# Side-chain changes in a nanobody directed at an AdoMet activation domain

The target is an AdoMet activation domain-containing protein from Cyanophyceae.

Target sequence: MTQRTPQNLNIRPLAPYEDRLLNALAFFRTQRQPENQAHHCLSMYLRQSEARIMGEVGFYARLVGMEPWEFLELLYQDGDRAEALIQEATGSGVKETFES

Starting nanobody, numbered sequentially along the chain: QVQLQESGGGLVQAGGSLRLSCKASGISVSDLSTTWYRQAPGKERELVALITPNGWTLTVDSVKGRFTISRDNVQNTVYLEMNNLKPEDTAVYYCNAFLKSTKTTYWGQGTQVTVSS

Co-folded model of the target and the binder:
């Protein structure tokens, strides 16, 4: 298996009013292509949200014994394993090493 | 039935090297996310290194540059190569595997590594 890399997003259509707002925004920003405007809006939101997102990533990273950037990458490469590590660290307090 | 068996531990002088093995049976290691943990006396178990099914690897800062995790699909084994060992690396080392398809975790019984000064 190869490591995960960025791919085009395949998302559902926006609600009708949102679609009209996006089209209008694309017009006013002189990009004119709603797809490019949507990409810009998402990128801006993620950059503006970075501290909040990385705060949460960092909390769980410390809990499982990783640096924040390492846990960020684990979430990207194997989210199910990331979830399992969190559950092991926060679960019912039961260790199942030799009982499972 | 899935089983993990660690081997390769022992007594070594500081600066020495060991290679730990985690041999899987009943499942292919290529389907597993495998982690090495260690637990020293009186301390909590800590994550040391991890390898995902897609081959992404991680080693924690305290062992970065000294330890390397790898996988051999032919031997169905995950390795932890430990170089430049220090007394603080003394611990029981456990391999732990996660199978994504069933979300099941498996543990080995551990192998003792003792690093003398």
């Amino acid at each position: 298996m190869t490591q995960r890399t960025p791919q085009n997003l395949n998302i559902r259509p926006l609600a009708p009013y949102e679609d009209r707002l996006l089209n209008a925004l694309a017009f006013f920003r002189t990009q004119r292509q709603p797809e490019n405007q949507a990409h810009h809006c998402l990128s801006m939101y993620l950059r503006q949200s970075e501290a909040r997102i990385m705060g949460e990533v960092g909390f769980y990273a410390r809990l499982v014994g990783m640096e924040p950037w390492e846990f960020l990458e684990l979430l990207y490469q194997d989210g199910d394993r990331a979830e399992a590590l969190i559950q092991e660290a926060t679960g019912s307090g039961v260790k199942e090493t030799f009982e499972s | 039935q899935v089983q993990l068996q660690e081997s390769g531990g022992g007594l070594v002088q500081a600066g020495g090297s060991l290679r730990l093995s985690c041999k899987a049976s009943g499942i292919s290691v290529s389907d597993l996310s495998t982690t090495w943990y260690r637990q020293a006396p009186g301390k909590e178990r800590e994550l040391v290194a991890l390898i995902t099914p897609n081959g992404w690897t991680l080693t924690v800062d305290s062992v970065k540059g000294r330890f390397t995790i790898s996988r051999d699909n032919v031997q169905n084994t995950v390795y932890l190569e430990m170089n430049n060992l220090k007394p603080e690396d003394t611990a029981v080392y456990y391999c732990n595997a996660f199978l994504k398809s069933t979300k099941t975790t498996y543990w080995g019984q551990g192998t003792q590594v003792t690093v003398s000064s």

All structures and binding outcomes described here come from computational prediction, and none is a measurement.

## The surface around target R81

The first round makes the swap F98L in the binder's CDR3, where the phenylalanine lies against the target's helical residues D80, R81 and A84. Taken alone, the F98L variant is predicted to bind more tightly than the starting nanobody, and it becomes the working design. Leucine keeps contact with D80 and R81 but falls short of A84. Elsewhere, binder S33 gains hydrogen bonds to target D78 and R81, and framework R45 forms a salt bridge with target E88. A smaller hydrophobic side chain may let the surrounding polar groups settle closer to the target.

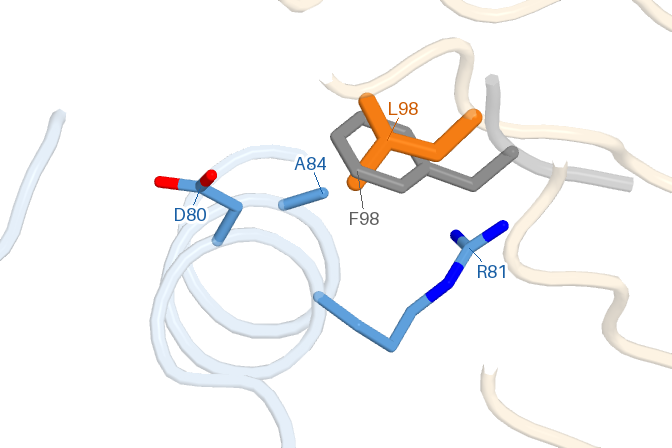
F98L beside target D80, R81 and A84, with the old side chain in gray, the new one in orange and the target's residues in blue. Dashes in these pictures mark polar contacts in a single prediction; the text follows the consensus of the predictions, so the two can differ.

Round two tries N96P, also in CDR3, where the asparagine hydrogen-bonds to target R81. With this swap in place, the working design is predicted to remain by far the better binder. The variant yields no reliable arrangement of the complex. Proline lacks both the side-chain amide and the backbone NH of asparagine, and it constrains the chain, so it may disturb the local fold as well as the bonding to R81.

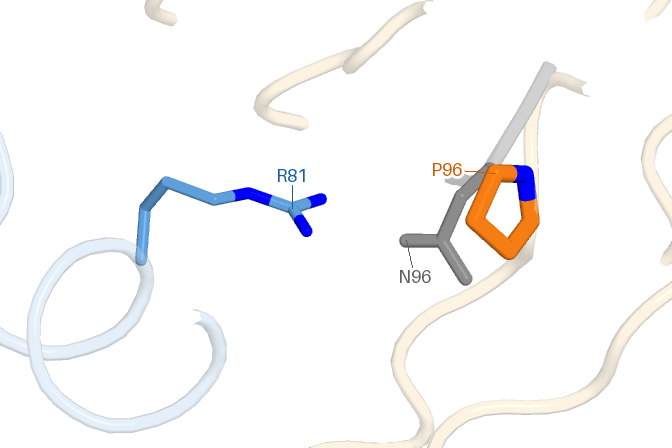
N96P near target R81.

Round three combines S33A in CDR1 with P53S in CDR2. The serine rests against target R81 and hydrogen-bonds to it and to D78, while the proline only grazes target M1 and D78. Relative to the working design, the pair seems to disfavor complex formation in the model, and it is dropped. Alanine still touches R81 but makes none of the hydrogen bonds, and the new serine at 53 stays as peripheral as the proline. Binder K100 also loses its salt bridge with target D80. The missing hydroxyl at 33 is a plausible cause, although this round cannot separate the two swaps.

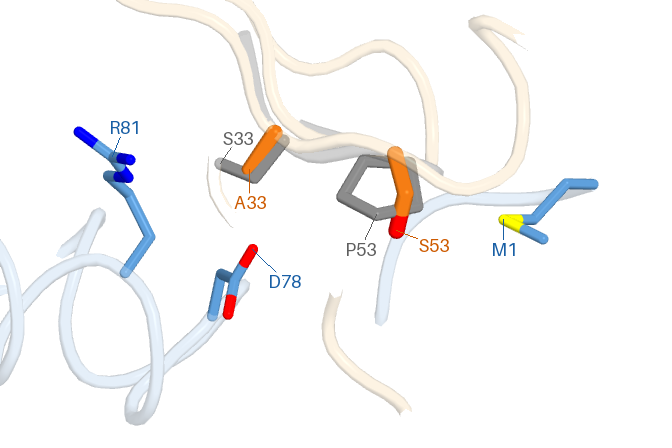
S33A and P53S with target M1, D78 and R81.

Round four applies L98W to the CDR3 leucine that contacts target D80 and R81. On its own, this variant is expected to bind less tightly than the working design, which keeps its leucine. Tryptophan extends to target A84, but the bonds that S33 and R45 gained in the first round disappear. Both phenylalanine and tryptophan therefore trail leucine, suggesting that a bulky ring here hinders the fit of neighboring residues.

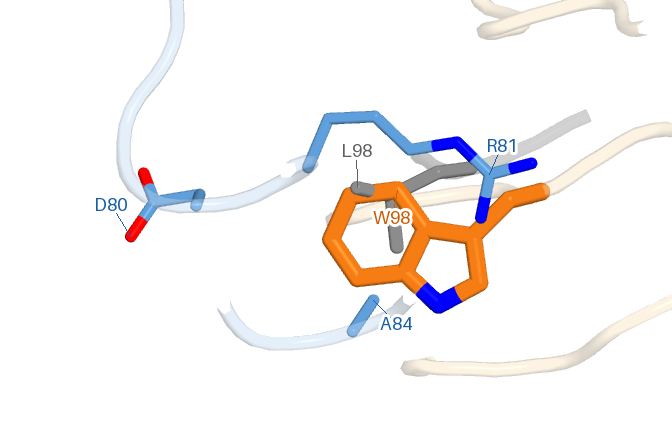
L98W against target D80, R81 and A84.

## The edges of CDR2 and CDR3

Round five pairs G55N in CDR2 with K100S in CDR3. The glycine has no consistent contact with the target, whereas the lysine forms salt bridges with target D78 and D80. With both swaps made, the working design is predicted to be outperformed, and the two are carried forward. N55 makes a backbone hydrogen bond to target Q3, and S100 sits against D80 and hydrogen-bonds to it. Exposed salt bridges often contribute little once the costs of shedding water and ordering a long side chain are paid, so a short serine may serve adequately. The gain cannot be assigned to either swap alone.

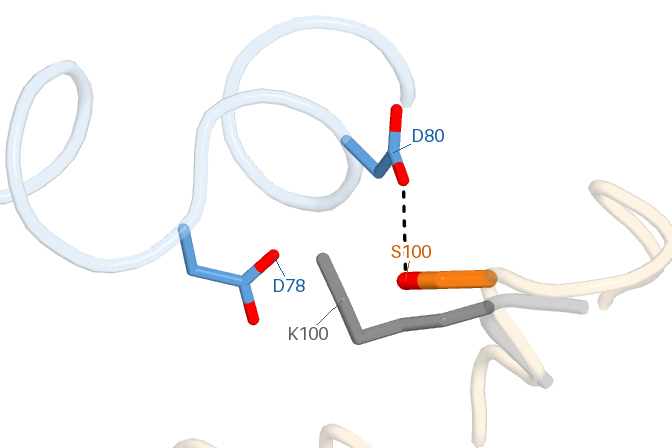
K100S near target D78 and D80, with the old binder laid onto the new pose.

Round six makes the swap P53T in CDR2, where the proline now leans on target M1. Relative to the working design, P53T seems to leave predicted complex formation unaffected, and it is not adopted. Threonine brushes M1 and D78, and binder L98 picks up contact with target A84. The proline's contact with the tip of the target chain, probably a mobile region, appears to be worth little.

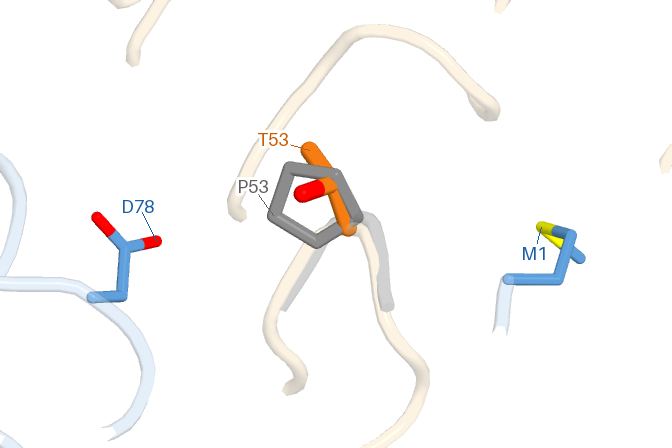
P53T beside target M1 and D78.

Round seven tests T59V, at a CDR2 threonine that only skims target E70. By itself, the variant is expected to bind about as tightly as the working design, so the threonine stays. Valine has a similar shape and makes the same faint contact. Exchanging a hydroxyl for a methyl group presumably matters little so far from the center of the interface.

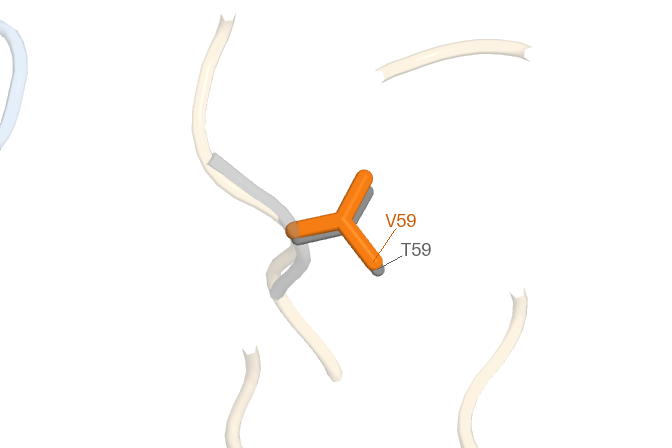
T59V, with no target residue close enough to be drawn.

Round eight introduces Y106H in CDR3, where the tyrosine has no lasting contact with the target. If this swap is made, the working design is predicted to be roughly matched, and it is left as it is. Histidine likewise finds no steady partner, which probably accounts for the result. A hydrogen bond appears between the backbones of binder N54 and target Q3, without an evident benefit.

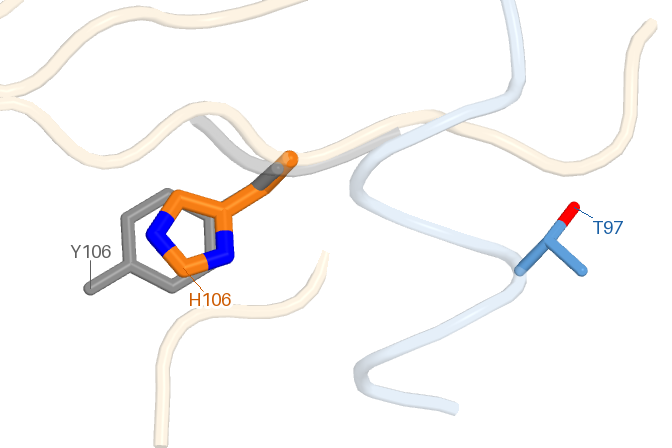
Y106H with target T97.

Round nine tries P53S by itself, replacing the proline that rests on target M1. Compared with the working design, it seems to leave modelled complex formation much the same, and proline is retained. Serine makes only glancing contact with M1, while binder S33 gives up its hydrogen bond to target D78 and settles against R81. Position 53 thus tolerates both small polar residues tried. This points to S33A as the likelier source of the loss in round three, although the working design has changed since then.

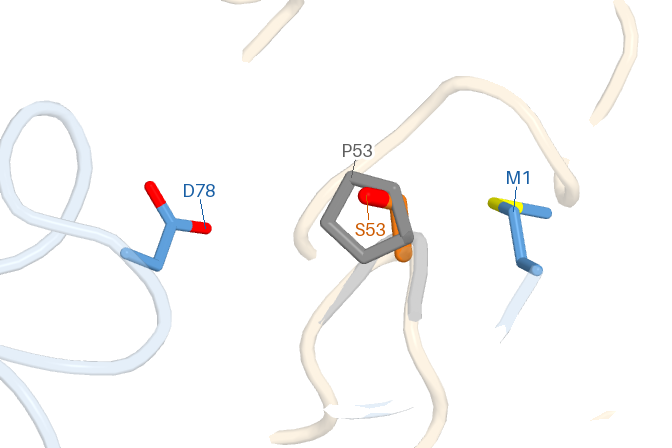
P53S near target M1 and D78.

## CDR2 and its neighbors, from target M1 to R81

Round ten makes the swap T52L in CDR2, where the threonine contacts only D78, in a target loop. Taken alone, T52L is predicted to bind more tightly than the working design, and it takes that design's place. Leucine reaches target L74, Q77 and R81 as well as D78. It probably fills a hollow lined by L74 and the carbon-rich stems of the polar side chains. The hydrogen bonds from binder S33 to target D78 and from binder N55 to target Q3 are both lost, so neither appears essential.

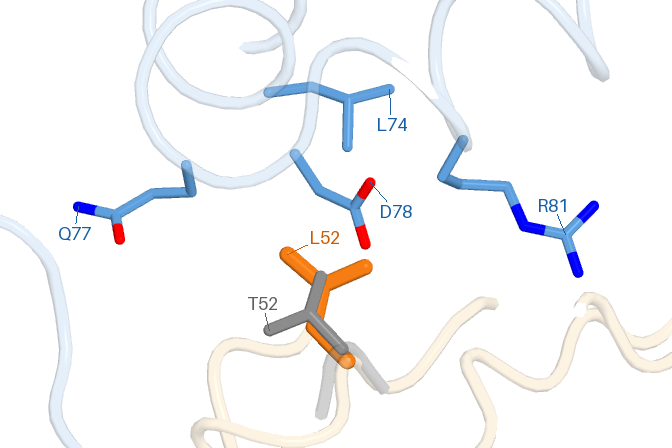
T52L among target L74, Q77, D78 and R81.

Round eleven combines L52D in CDR2 with L98Y in CDR3. The first leucine nestles among target L74, Q77, D78 and R81, and the second lies against D80 and R81. With both replaced, the working design is expected to be the better binder by a wide margin, and it is kept. No trustworthy pose emerges for the variant. Aspartate would put a negative charge beside the target's hydrophobic L74 and acidic D78, while tyrosine restores a ring where rings have already fared less well than leucine. Either or both could be responsible.

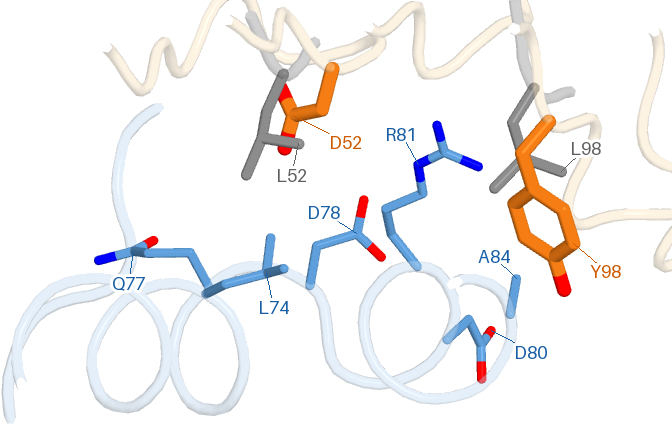
L52D and L98Y with target L74, Q77, D78, D80, R81 and A84.

Round twelve joins S33K in CDR1 to N54F in CDR2. The serine touches and hydrogen-bonds to target R81, while the asparagine lies along target M1, T2 and Q3 and hydrogen-bonds to Q77. Relative to the working design, the pair seems strongly to disfavor predicted complex formation, and it is discarded. The variant cannot be placed on the target with confidence. Lysine would bring a long, positively charged side chain up to R81, and phenylalanine would add bulk while removing the bond to Q77, but their separate effects are unknown.

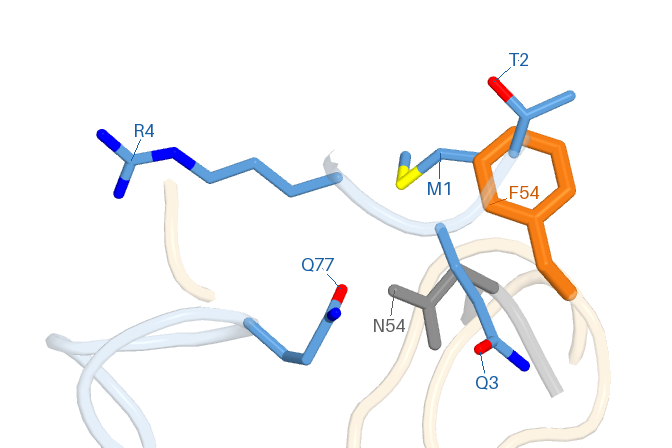
N54F near target M1, T2, Q3, R4 and Q77, with the variant laid onto the earlier design's pose.

## Along the length of the interface

Round thirteen applies T59I to the CDR2 threonine at the fringe of target E70. This variant is predicted to bind about as tightly as the working design, which stays unchanged. Isoleucine, like valine before it, scarcely reaches E70. Extra hydrophobic surface apparently earns nothing when there is no partner to bury it against.

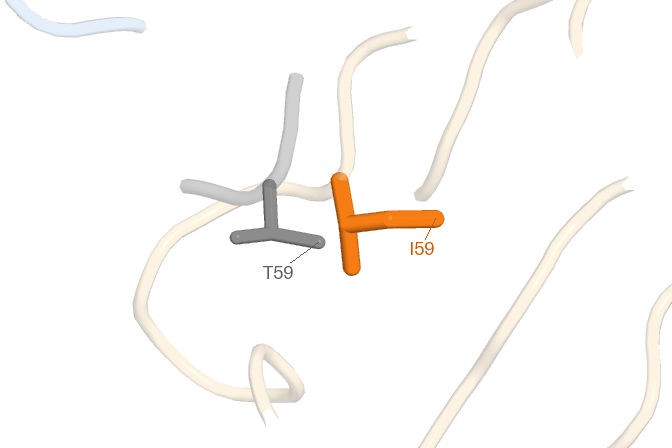
T59I, with no target residue near enough to be shown.

Round fourteen tests N54G, at the CDR2 asparagine that contacts target M1, T2 and Q3 and hydrogen-bonds to Q77. If the swap is made, the working design is predicted to remain the better binder, so asparagine is kept. Glycine retains only a trace of contact with M1, and binder W56 loses its contact with target Q3. The asparagine side chain appears to link the target's N-terminal segment with the helix bearing Q77, which glycine cannot do.

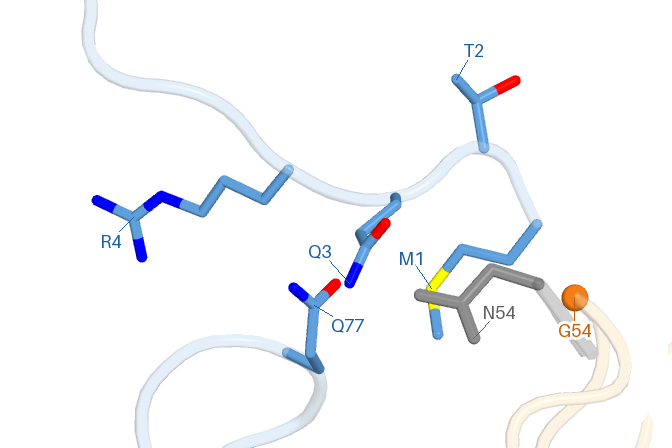
N54G with target M1, T2, Q3, R4 and Q77.

Round fifteen makes the swap T105V in CDR3. This threonine hydrogen-bonds to target E88 in the starting complex but has no steady contact in the working design. Against that design, T105V seems to leave computed complex formation unaffected, and it is not taken up. Valine also stays clear of the target, suggesting that the hydroxyl has no role in the current pose.

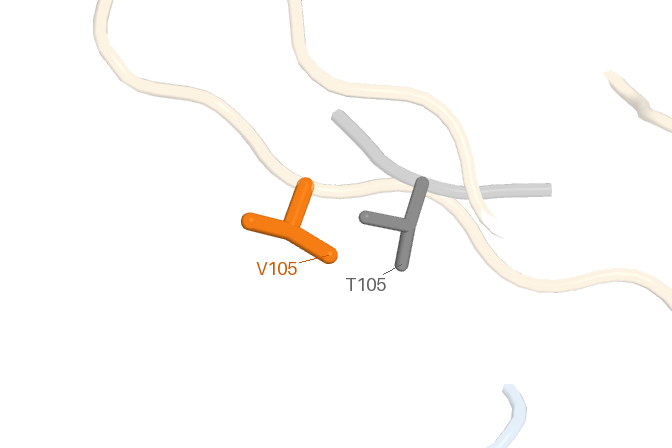
T105V, with no target residue within drawing range.

Round sixteen applies L52N to the CDR2 leucine seated among target L74, Q77, D78 and R81. Taken alone, the variant is expected to bind far less tightly than the working design, and leucine stays. Asparagine hydrogen-bonds to the backbone of Q77 but loses the leucine's packing. Contacts also shift elsewhere: binder Y37 leaves target E88 and binder N54 leaves target Q3, while binder K103 gains a salt bridge with target E83. Since asparagine is close to leucine in size, the result suggests that this site needs nonpolar surface, and that new polar bonds do not replace it.

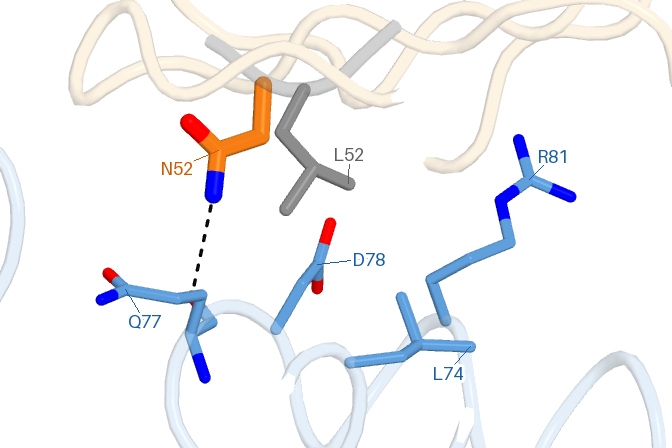
L52N among target L74, Q77, D78 and R81.

## The assembled interface

The best design overall is that of round ten, carrying T52L, G55N, F98L and K100S. It is predicted to bind far better than the starting nanobody, and its modelled interface is moderately confident.

Its sequence is: QVQLQESGGGLVQAGGSLRLSCKASGISVSDLSTTWYRQAPGKERELVALILPNNWTLTVDSVKGRFTISRDNVQNTVYLEMNNLKPEDTAVYYCNALLSSTKTTYWGQGTQVTVSS

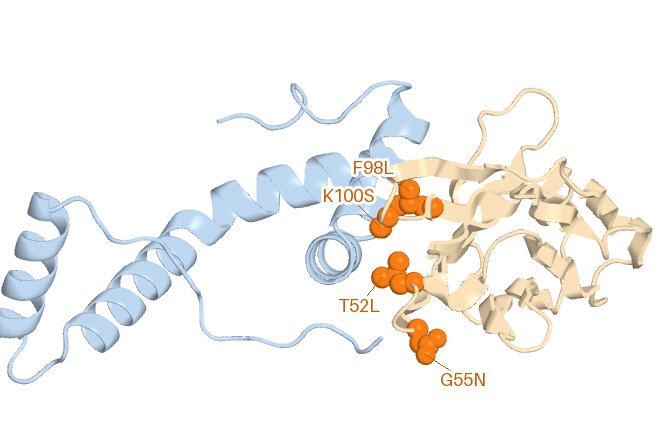
The whole final complex, with the target in pale blue, the binder in pale orange and the side chains that differ from the start as orange spheres.

The predictions favor a binder that surrounds target R81 with compact polar residues and moderately sized hydrophobic ones. Binder S33 and N96 supply the hydrogen bonds, and leucines at 52 and 98 supply the packing, with L52 also reaching target L74, Q77 and D78. Asparagine at 54 bridges the target's N-terminus and Q77, and serine at 100, adopted together with asparagine at 55, meets target D80.

Several untested positions complete the modelled interface. Binder L50, W56 and L58 cover the target surface from M66 to Q77, and framework R45 and K64 pair with target E88 and E70. Binder positions 53, 59, 105 and 106 are indifferent to the swaps tried.

The predictions disfavor polar replacements for L52, aromatic rings at 98, proline at 96 and glycine at 54. They also suggest keeping serine at 33, although its replacements are tested only alongside other swaps.